User: The target is a transglycosylase SLT domain-containing protein from Helicobacter.

Target sequence: MRKKITLLCFFCIFVYAKIPQEKLFARCDLPKNFNANQKQIILDSYFYAQKKGFGYMLAAIAWQESCAGEYLINFSDPSAGIFHAHIPLVLKQYTNLKNTAFNRNLMGRFLIQNQDFAMQVALEQLIFWNQKYSGDKQKILKSYNKGTSWISNEKSNALAQKYYQEVFEKIKLLQDFIPNEVKKTQNQQPTIKESQPLKKPKSDFYLLPEP

Starting minibinder: MEFEDYTPEEAEIGDRLLEEVEERARPIVEEYFEGMSDEELAERFLELAREILRKAEELGAELPKGMVLNNLFYVGYDVPPEVKEEVKERLFGE

Computed backbone of the complex, before any changes:
Amino acid sequence: MRKKITLLCFFCIFVYAKIPQEKLFARCDLPKNFNANQKQIILDSYFYAQKKGFGYMLAAIAWQESCAGEYLINFSDPSAGIFHAHIPLVLKQYTNLKNTAFNRNLMGRFLIQNQDFAMQVALEQLIFWNQKYSGDKQKILKSYNKGTSWISNEKSNALAQKYYQEVFEKIKLLQDFIPNEVKKTQNQQPTIKESQPLKKPKSDFYLLPEP
Amino acid sequence: MEFEDYTPEEAEIGDRLLEEVEERARPIVEEYFEGMSDEELAERFLELAREILRKAEELGAELPKGMVLNNLFYVGYDVPPEVKEEVKERLFGE
Repeated sequence: MRKKITLLCFFCIFVYAKIPQEKLFARCDLPKNFNANQKQIILDSYFYAQKKGFGYMLAAIAWQESCAGEYLINFSDPSAGIFHAHIPLVLKQYTNLKNTAFNRNLMGRFLIQNQDFAMQVALEQLIFWNQKYSGDKQKILKSYNKGTSWISNEKSNALAQKYYQEVFEKIKLLQDFIPNEVKKTQNQQPTIKESQPLKKPKSDFYLLPEP
Repeated sequence: MEFEDYTPEEAEIGDRLLEEVEERARPIVEEYFEGMSDEELAERFLELAREILRKAEELGAELPKGMVLNNLFYVGYDVPPEVKEEVKERLFGE
């Protein structure tokens, strides 16, 4: 096994073991353990994509990728925001900016600070794959995760299949959770949707999430 | 879209300095996995970050501490979270 492959496996296991597993996974494991911010992100994602037929799927992706907003960056991709949008892809498809370290930082910050943009990027990917696969949810989710590499690469296919199964399980849990949460909010005074977060000053630019 | 926070000149200077972070952090990370202590890694990362931030100031460009840290931790993806947290706390405590 190559040194860097062994190191990645060791690092992943090591990081996982250093955080109290029960406490970390409890907040990401079941919707009943979500905090208020996680619940709001799930509901916002659901309603953003509902009329396109992707409400539960987009909400499940938010849960899968970022633990509904608890882990907003993956350095190895790199990806950022609620849905872990792939930063180089977003730069290429949504800007005329070069894929440079400075521009990746700015896009990562933008994805984190602009929830509506993050939802737009993720939903447009789902719509694209939906058109390509004629509504085949398994293929849509596999390609959301791995693009087209899963079609011809056995290891990529196994990872994409695992991703699909995990998201599918989350969809089923959310089909119970989301309607009940909507009923709870309908029995309270309407909550005004919060405005987008204010942009951080240049001197406070810091994207690192930590467990 | 365009990011309105920075001039083209600031972005170009920032790119050069962040490339320098990557180039100089890589051998530090390699030495770490060959046996450097956590404490020495934190000190080497802090020294590099401080130097890059000083260069940005000398060139008249605003380069946030967070961008420097993001680029360090991009190269040092596999270093322990405790080291990343120490470097972050010490750099922002200045």

All structures and outcomes here are predicted, not measured in experiments.

In the first round, what does the binder mutation Leu63Tyr do?

Model: The modelled interface deteriorates, so the starting design stays the baseline. Both leucine and tyrosine rest against target Phe102 from this loop position. The binder shifts, perhaps to accommodate the bulkier ring.

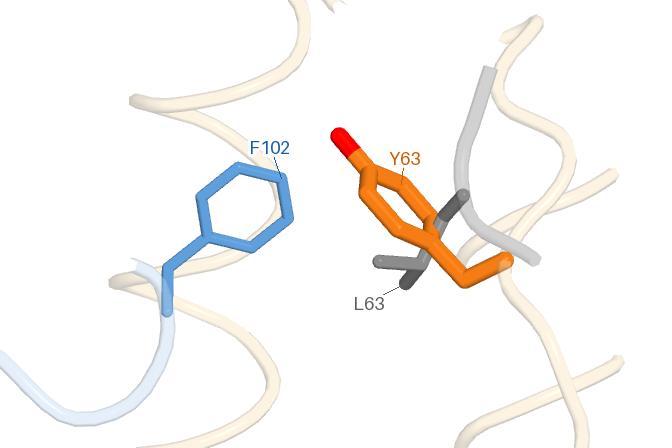
Leu63Tyr beside target Phe102, with the old side chain gray, the new one orange and target residues blue. Here and below, any dashes link polar atoms that lie close in one sampled model; the discussion ignores those that don't recur across predictions.

User: What about Asp15Asn with Phe92Lys?

Model: The modelled interface improves, and both mutations enter the baseline. In helix 1, Asp15 hydrogen-bonds to target Thr100 and the Phe102 backbone; Asn15 trades the Thr100 bond for one to the target's Ala101 backbone. In helix 4, Lys92 gives up phenylalanine's packing against target Tyr206. The pose also moves, and neither mutation can be credited alone.

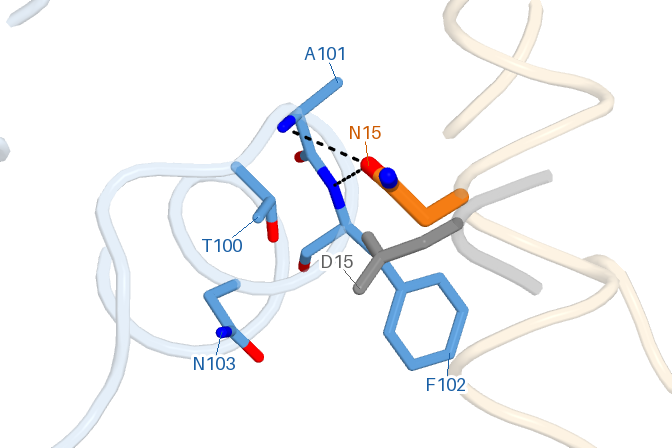
Asp15Asn with target Thr100, Ala101, Phe102 and Asn103.

User: How do Phe33Asp and Asn71Leu fare?

Model: The modelled interface deteriorates sharply, with no reliable pose. Leucine cannot make the side-chain hydrogen bond that Asn71, in helix 3, offers target Asn105. Binder Phe33 has no lasting target contact, though a charge there might disturb the fold around helix 1. Either could be responsible.

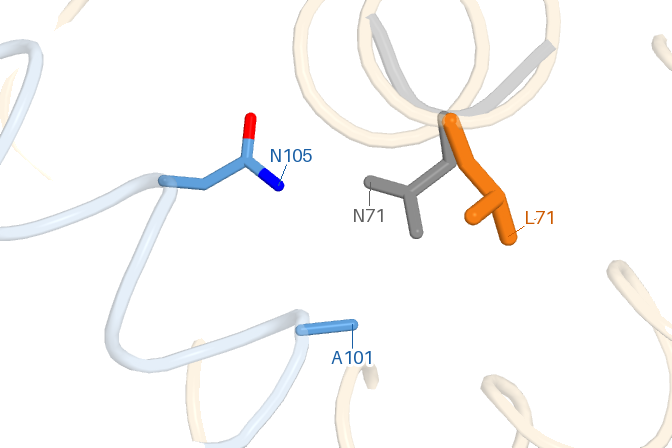
Asn71Leu laid onto the earlier pose, with target Ala101 and Asn105.

User: And Tyr74Glu, in helix 3?

Model: It makes the modelled interface deteriorate greatly. Tyrosine only grazes target Phe75, Ser76 and Pro78, while glutamate forms a salt bridge with target Arg104. However, the binder moves and its Asn15 loses the bond to the target's Phe102 backbone, which may outweigh the new charge pair.

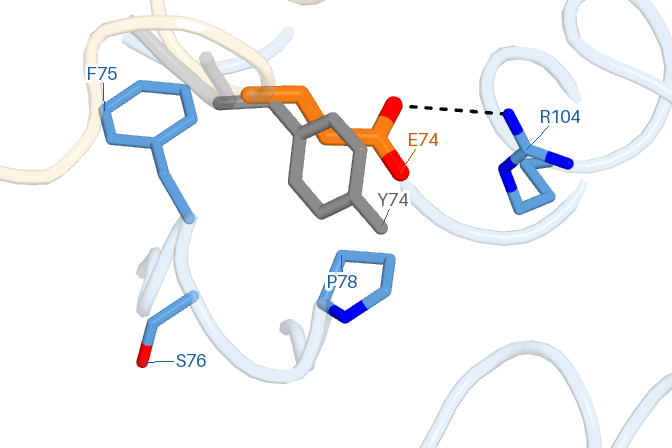
Tyr74Glu with target Phe75, Ser76, Pro78 and Arg104.

User: What happens with Leu63Phe?

Model: The modelled interface deteriorates markedly. Both side chains merely brush target Phe102, and the pose shifts. Together with the tyrosine result, this suggests an aromatic ring fits poorly here.

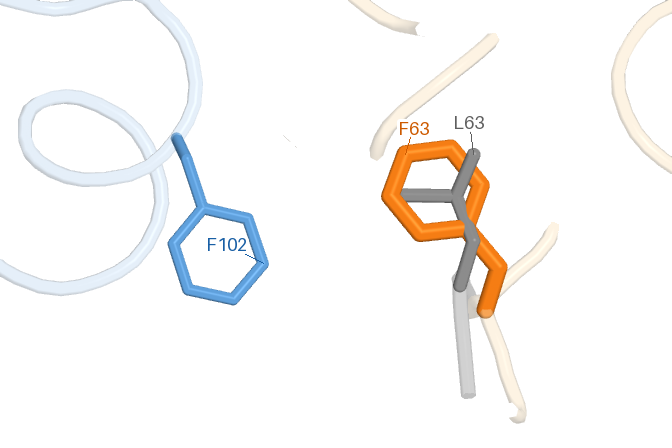
Leu63Phe near target Phe102, with the old binder laid onto the new pose.

User: What do Asn70Gly and Leu91Ala do?

Model: With this pair, the modelled interface deteriorates severely. Asn70, in helix 3, lies against target Phe75 and Leu207 and hydrogen-bonds to target Asn105 and the Tyr206 backbone. Glycine keeps only faint contacts and may loosen the helix. Binder position 91 has no steady target contact either way, but its share is not isolated.

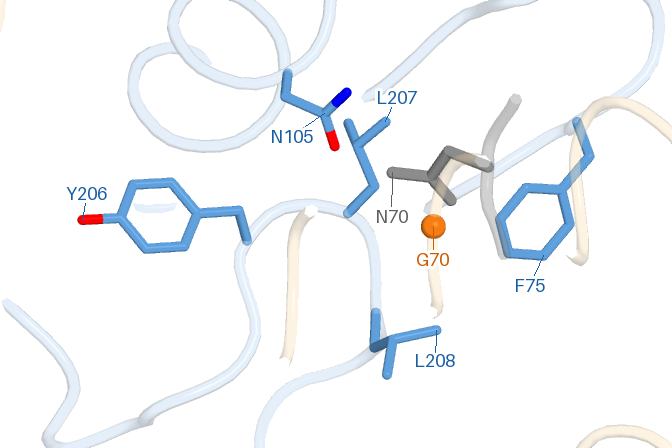
Asn70Gly with target Phe75, Asn105, Tyr206 and Leu207.

User: How about Asn70Phe with Asn71Leu?

Model: The modelled interface deteriorates heavily, and the binder cannot be placed with confidence. Both amides that bond to target Asn105 disappear, possibly leaving that polar side chain without a partner.

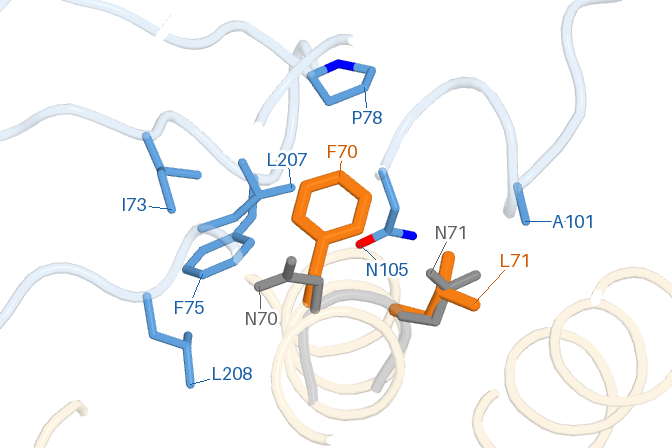
Asn70Phe and Asn71Leu laid onto the earlier pose, with target Ile73, Phe75, Pro78 and Asn105.

User: And Asn70His alone?

Model: The result is a large deterioration of the modelled interface. Histidine's ring may fail to reproduce asparagine's hydrogen-bond geometry, but there is no dependable pose to show this.

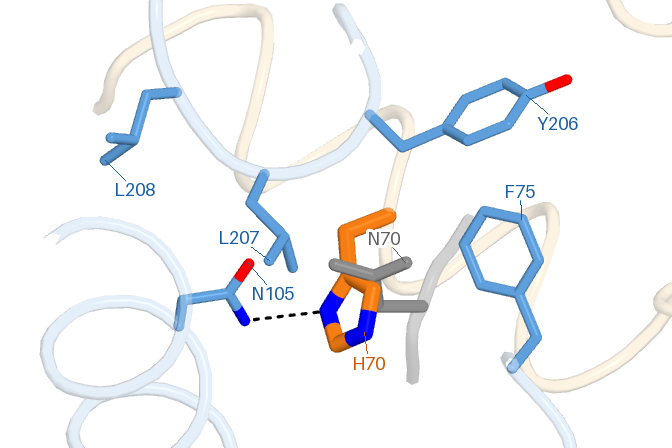
Asn70His with target Phe75, Asn105, Tyr206 and Leu207.

User: What comes of Leu18Phe with Phe73Tyr?

Model: The modelled interface deteriorates substantially. In helix 1, Phe18 meets target Ala101 and Phe102 as leucine does. In helix 3, Tyr73 keeps target Phe75 and adds Leu207. The pose changes, but these contacts do not explain the loss.

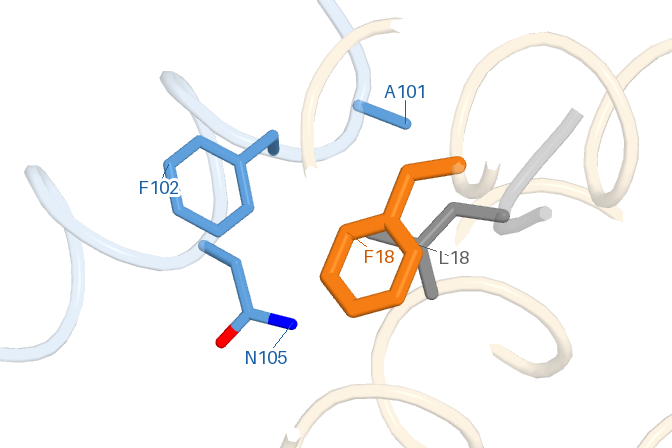
Leu18Phe with target Ala101, Phe102 and Asn105.

User: What does Met67Ile do in helix 3?

Model: Here the modelled interface deteriorates steeply, leaving the pose uncertain. Methionine nestles against Phe102, Asn105 and Leu106 on a target helix. Isoleucine is shorter and branches near the backbone, so it may lack the reach.

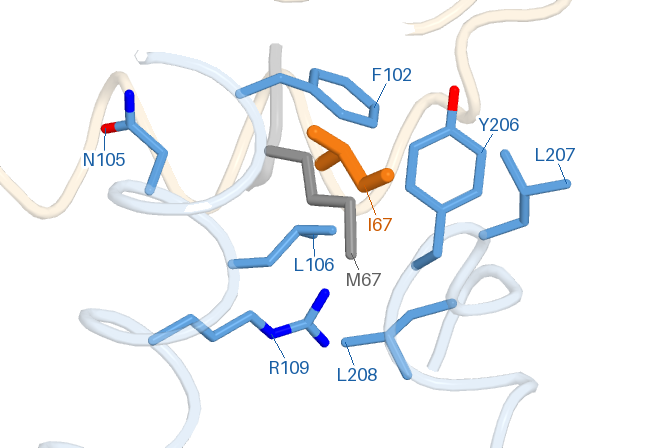
Met67Ile with target Phe102, Asn105, Leu106 and Arg109.

User: What does Met67Phe do?

Model: The modelled interface improves, and Phe67 joins the baseline. The ring keeps methionine's partners and reaches target Arg109, probably covering this largely hydrophobic patch more fully. As the pose adjusts, binder Glu4 gains a salt bridge to that arginine, and binder Leu63 settles against target Phe102.

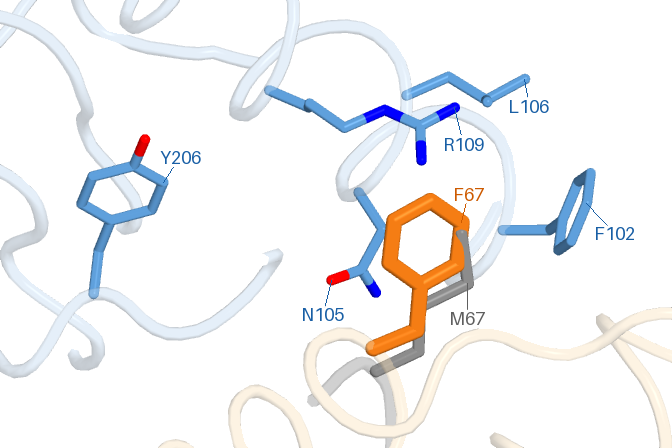
Met67Phe with target Phe102, Asn105, Leu106 and Arg109.

User: How does a round with Asn70Lys and Phe73Ile go?

Model: The modelled interface deteriorates by a wide margin. Lys70 touches target Phe75 and Leu207 but lacks the hydrogen bond to Asn105, while Ile73 keeps target Phe75 and loses Leu207. The binder shifts, and its Glu4 and Glu22 lose their salt bridges to target Arg109 and Arg104, respectively. The mutations' effects cannot be separated.

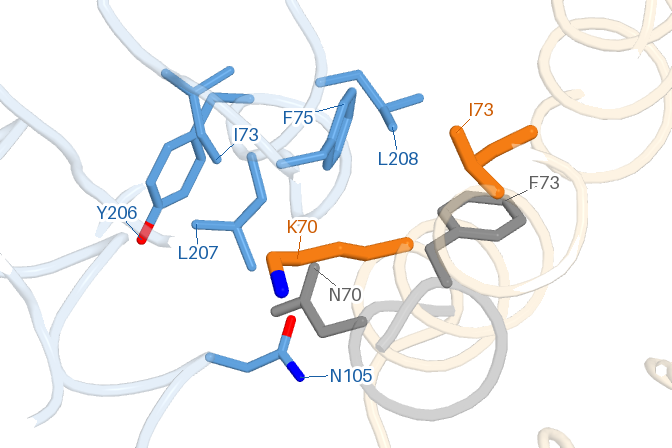
Asn70Lys and Phe73Ile with target Ile73, Phe75, Asn105 and Leu207.

User: And Asn15Val with Lys92Trp?

Model: Together they make the modelled interface deteriorate drastically, and no trustworthy pose emerges. Valine cannot replace asparagine's hydrogen bonds to the target backbone at Ala101 and Phe102. Tryptophan adds bulk where Lys92 meets target Phe205. Either change might account for the result.

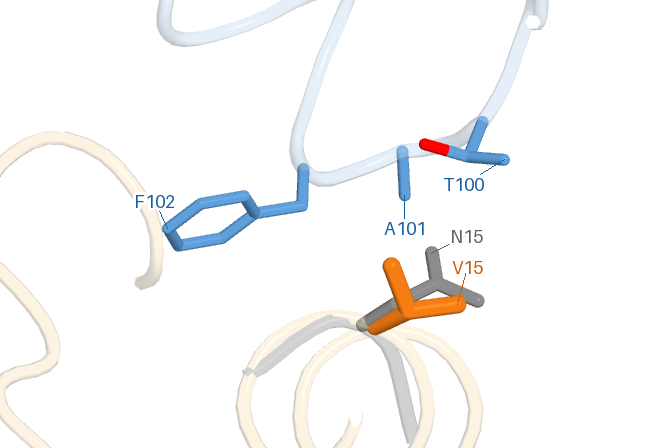
Asn15Val laid onto the earlier pose, with target Thr100, Ala101 and Phe102.

User: What about Asn70Phe alone?

Model: The modelled interface improves, making this the baseline. Phe70 gives up the hydrogen bond to target Asn105 but packs against it and target Ile73, Phe75, Pro78 and Ile87. Binder Tyr74 also gains contact with target Pro78. This mostly nonpolar surface plausibly suits phenylalanine better than glycine, histidine or lysine. The earlier round with Phe70 lacks both Asn71 and Phe67, so either difference could explain the reversal.

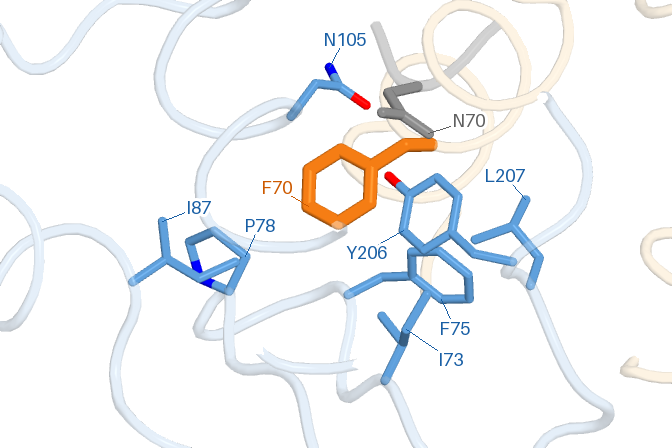
Asn70Phe with target Ile73, Phe75, Pro78, Ile87 and Asn105.

User: How does Pro64Tyr fare?

Model: The modelled interface deteriorates strongly, with no convincing placement of the binder. Proline sits against target Asp204, and its rigid ring may shape the loop leading into helix 3 in a way tyrosine cannot.

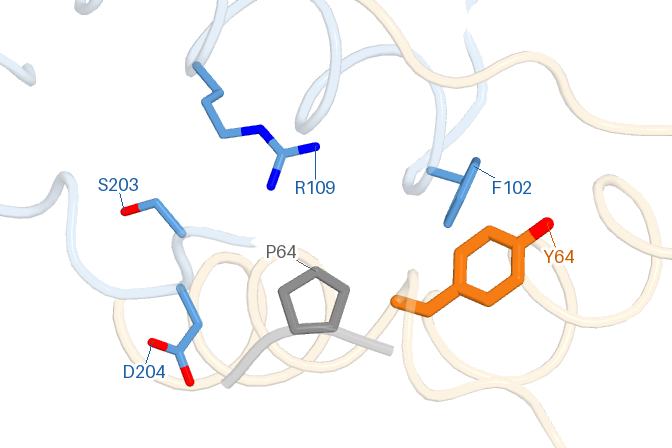
Pro64Tyr laid onto the earlier pose, with target Phe102, Arg109, Ser203 and Asp204.

User: And Tyr6Asp?

Model: It causes a major deterioration of the modelled interface. Tyr6, in the binder's N-terminal loop, covers target Phe102 and Leu106, whereas the small, charged aspartate makes no stable contact. The pose shifts, binder Met1 loses target Phe110 and Phe117, and binder Phe3 loses target Met107. The tyrosine therefore seems to anchor this whole segment.

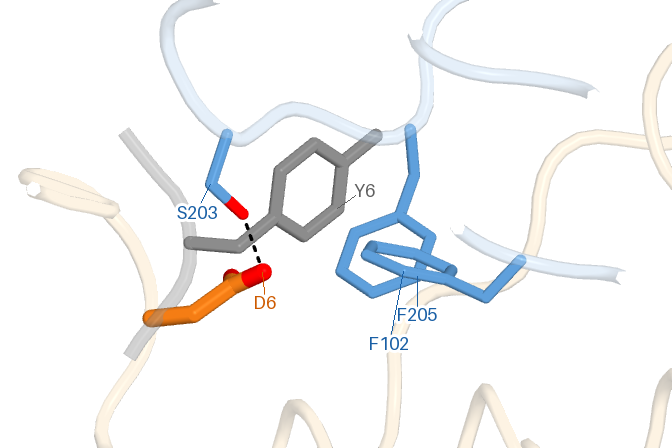
Tyr6Asp with target Phe102, Ser203 and Phe205, the old binder laid onto the new pose.

User: Which design is best overall, and what does this target want?

Model: The best carries Asp15Asn, Met67Phe, Asn70Phe and Phe92Lys. Its modelled interface improves greatly on the start and is predicted with confidence.

Final sequence: MEFEDYTPEEAEIGNRLLEEVEERARPIVEEYFEGMSDEELAERFLELAREILRKAEELGAELPKGFVLFNLFYVGYDVPPEVKEEVKERLKGE

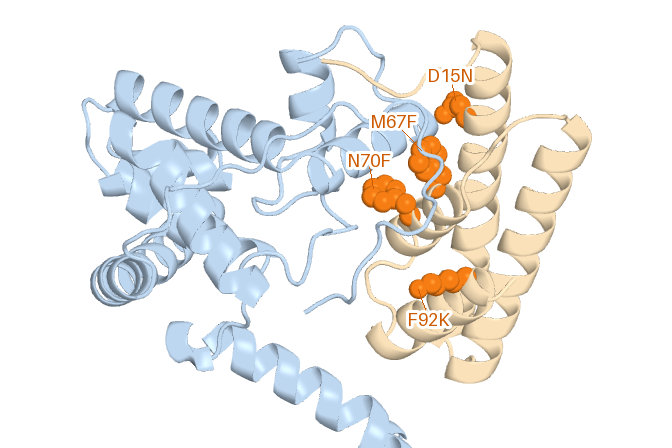
The final complex, with the target pale blue, the binder pale orange and side chains that differ from the start as orange spheres.

The predictions favor aromatic cover for the target's hydrophobic patches: binder Tyr6 and Phe67 over target Phe102 and Leu106, and binder Phe70 and Phe73 around target Phe75. The binder's Met1, Phe3 and Leu18 extend this nonpolar packing.

They also favor well-placed polar groups: binder Asn15 for the target backbone at Ala101 and Phe102, Asn71 for target Asn105, and Glu22 for target Arg104. The evidence for both asparagines comes from paired mutations, and that for Glu22 from contacts alone.

On the binder, the predictions argue against aromatic rings at 63, tyrosine in place of Pro64, isoleucine at 67, histidine at 70, and acidic replacements for Tyr6 or Tyr74.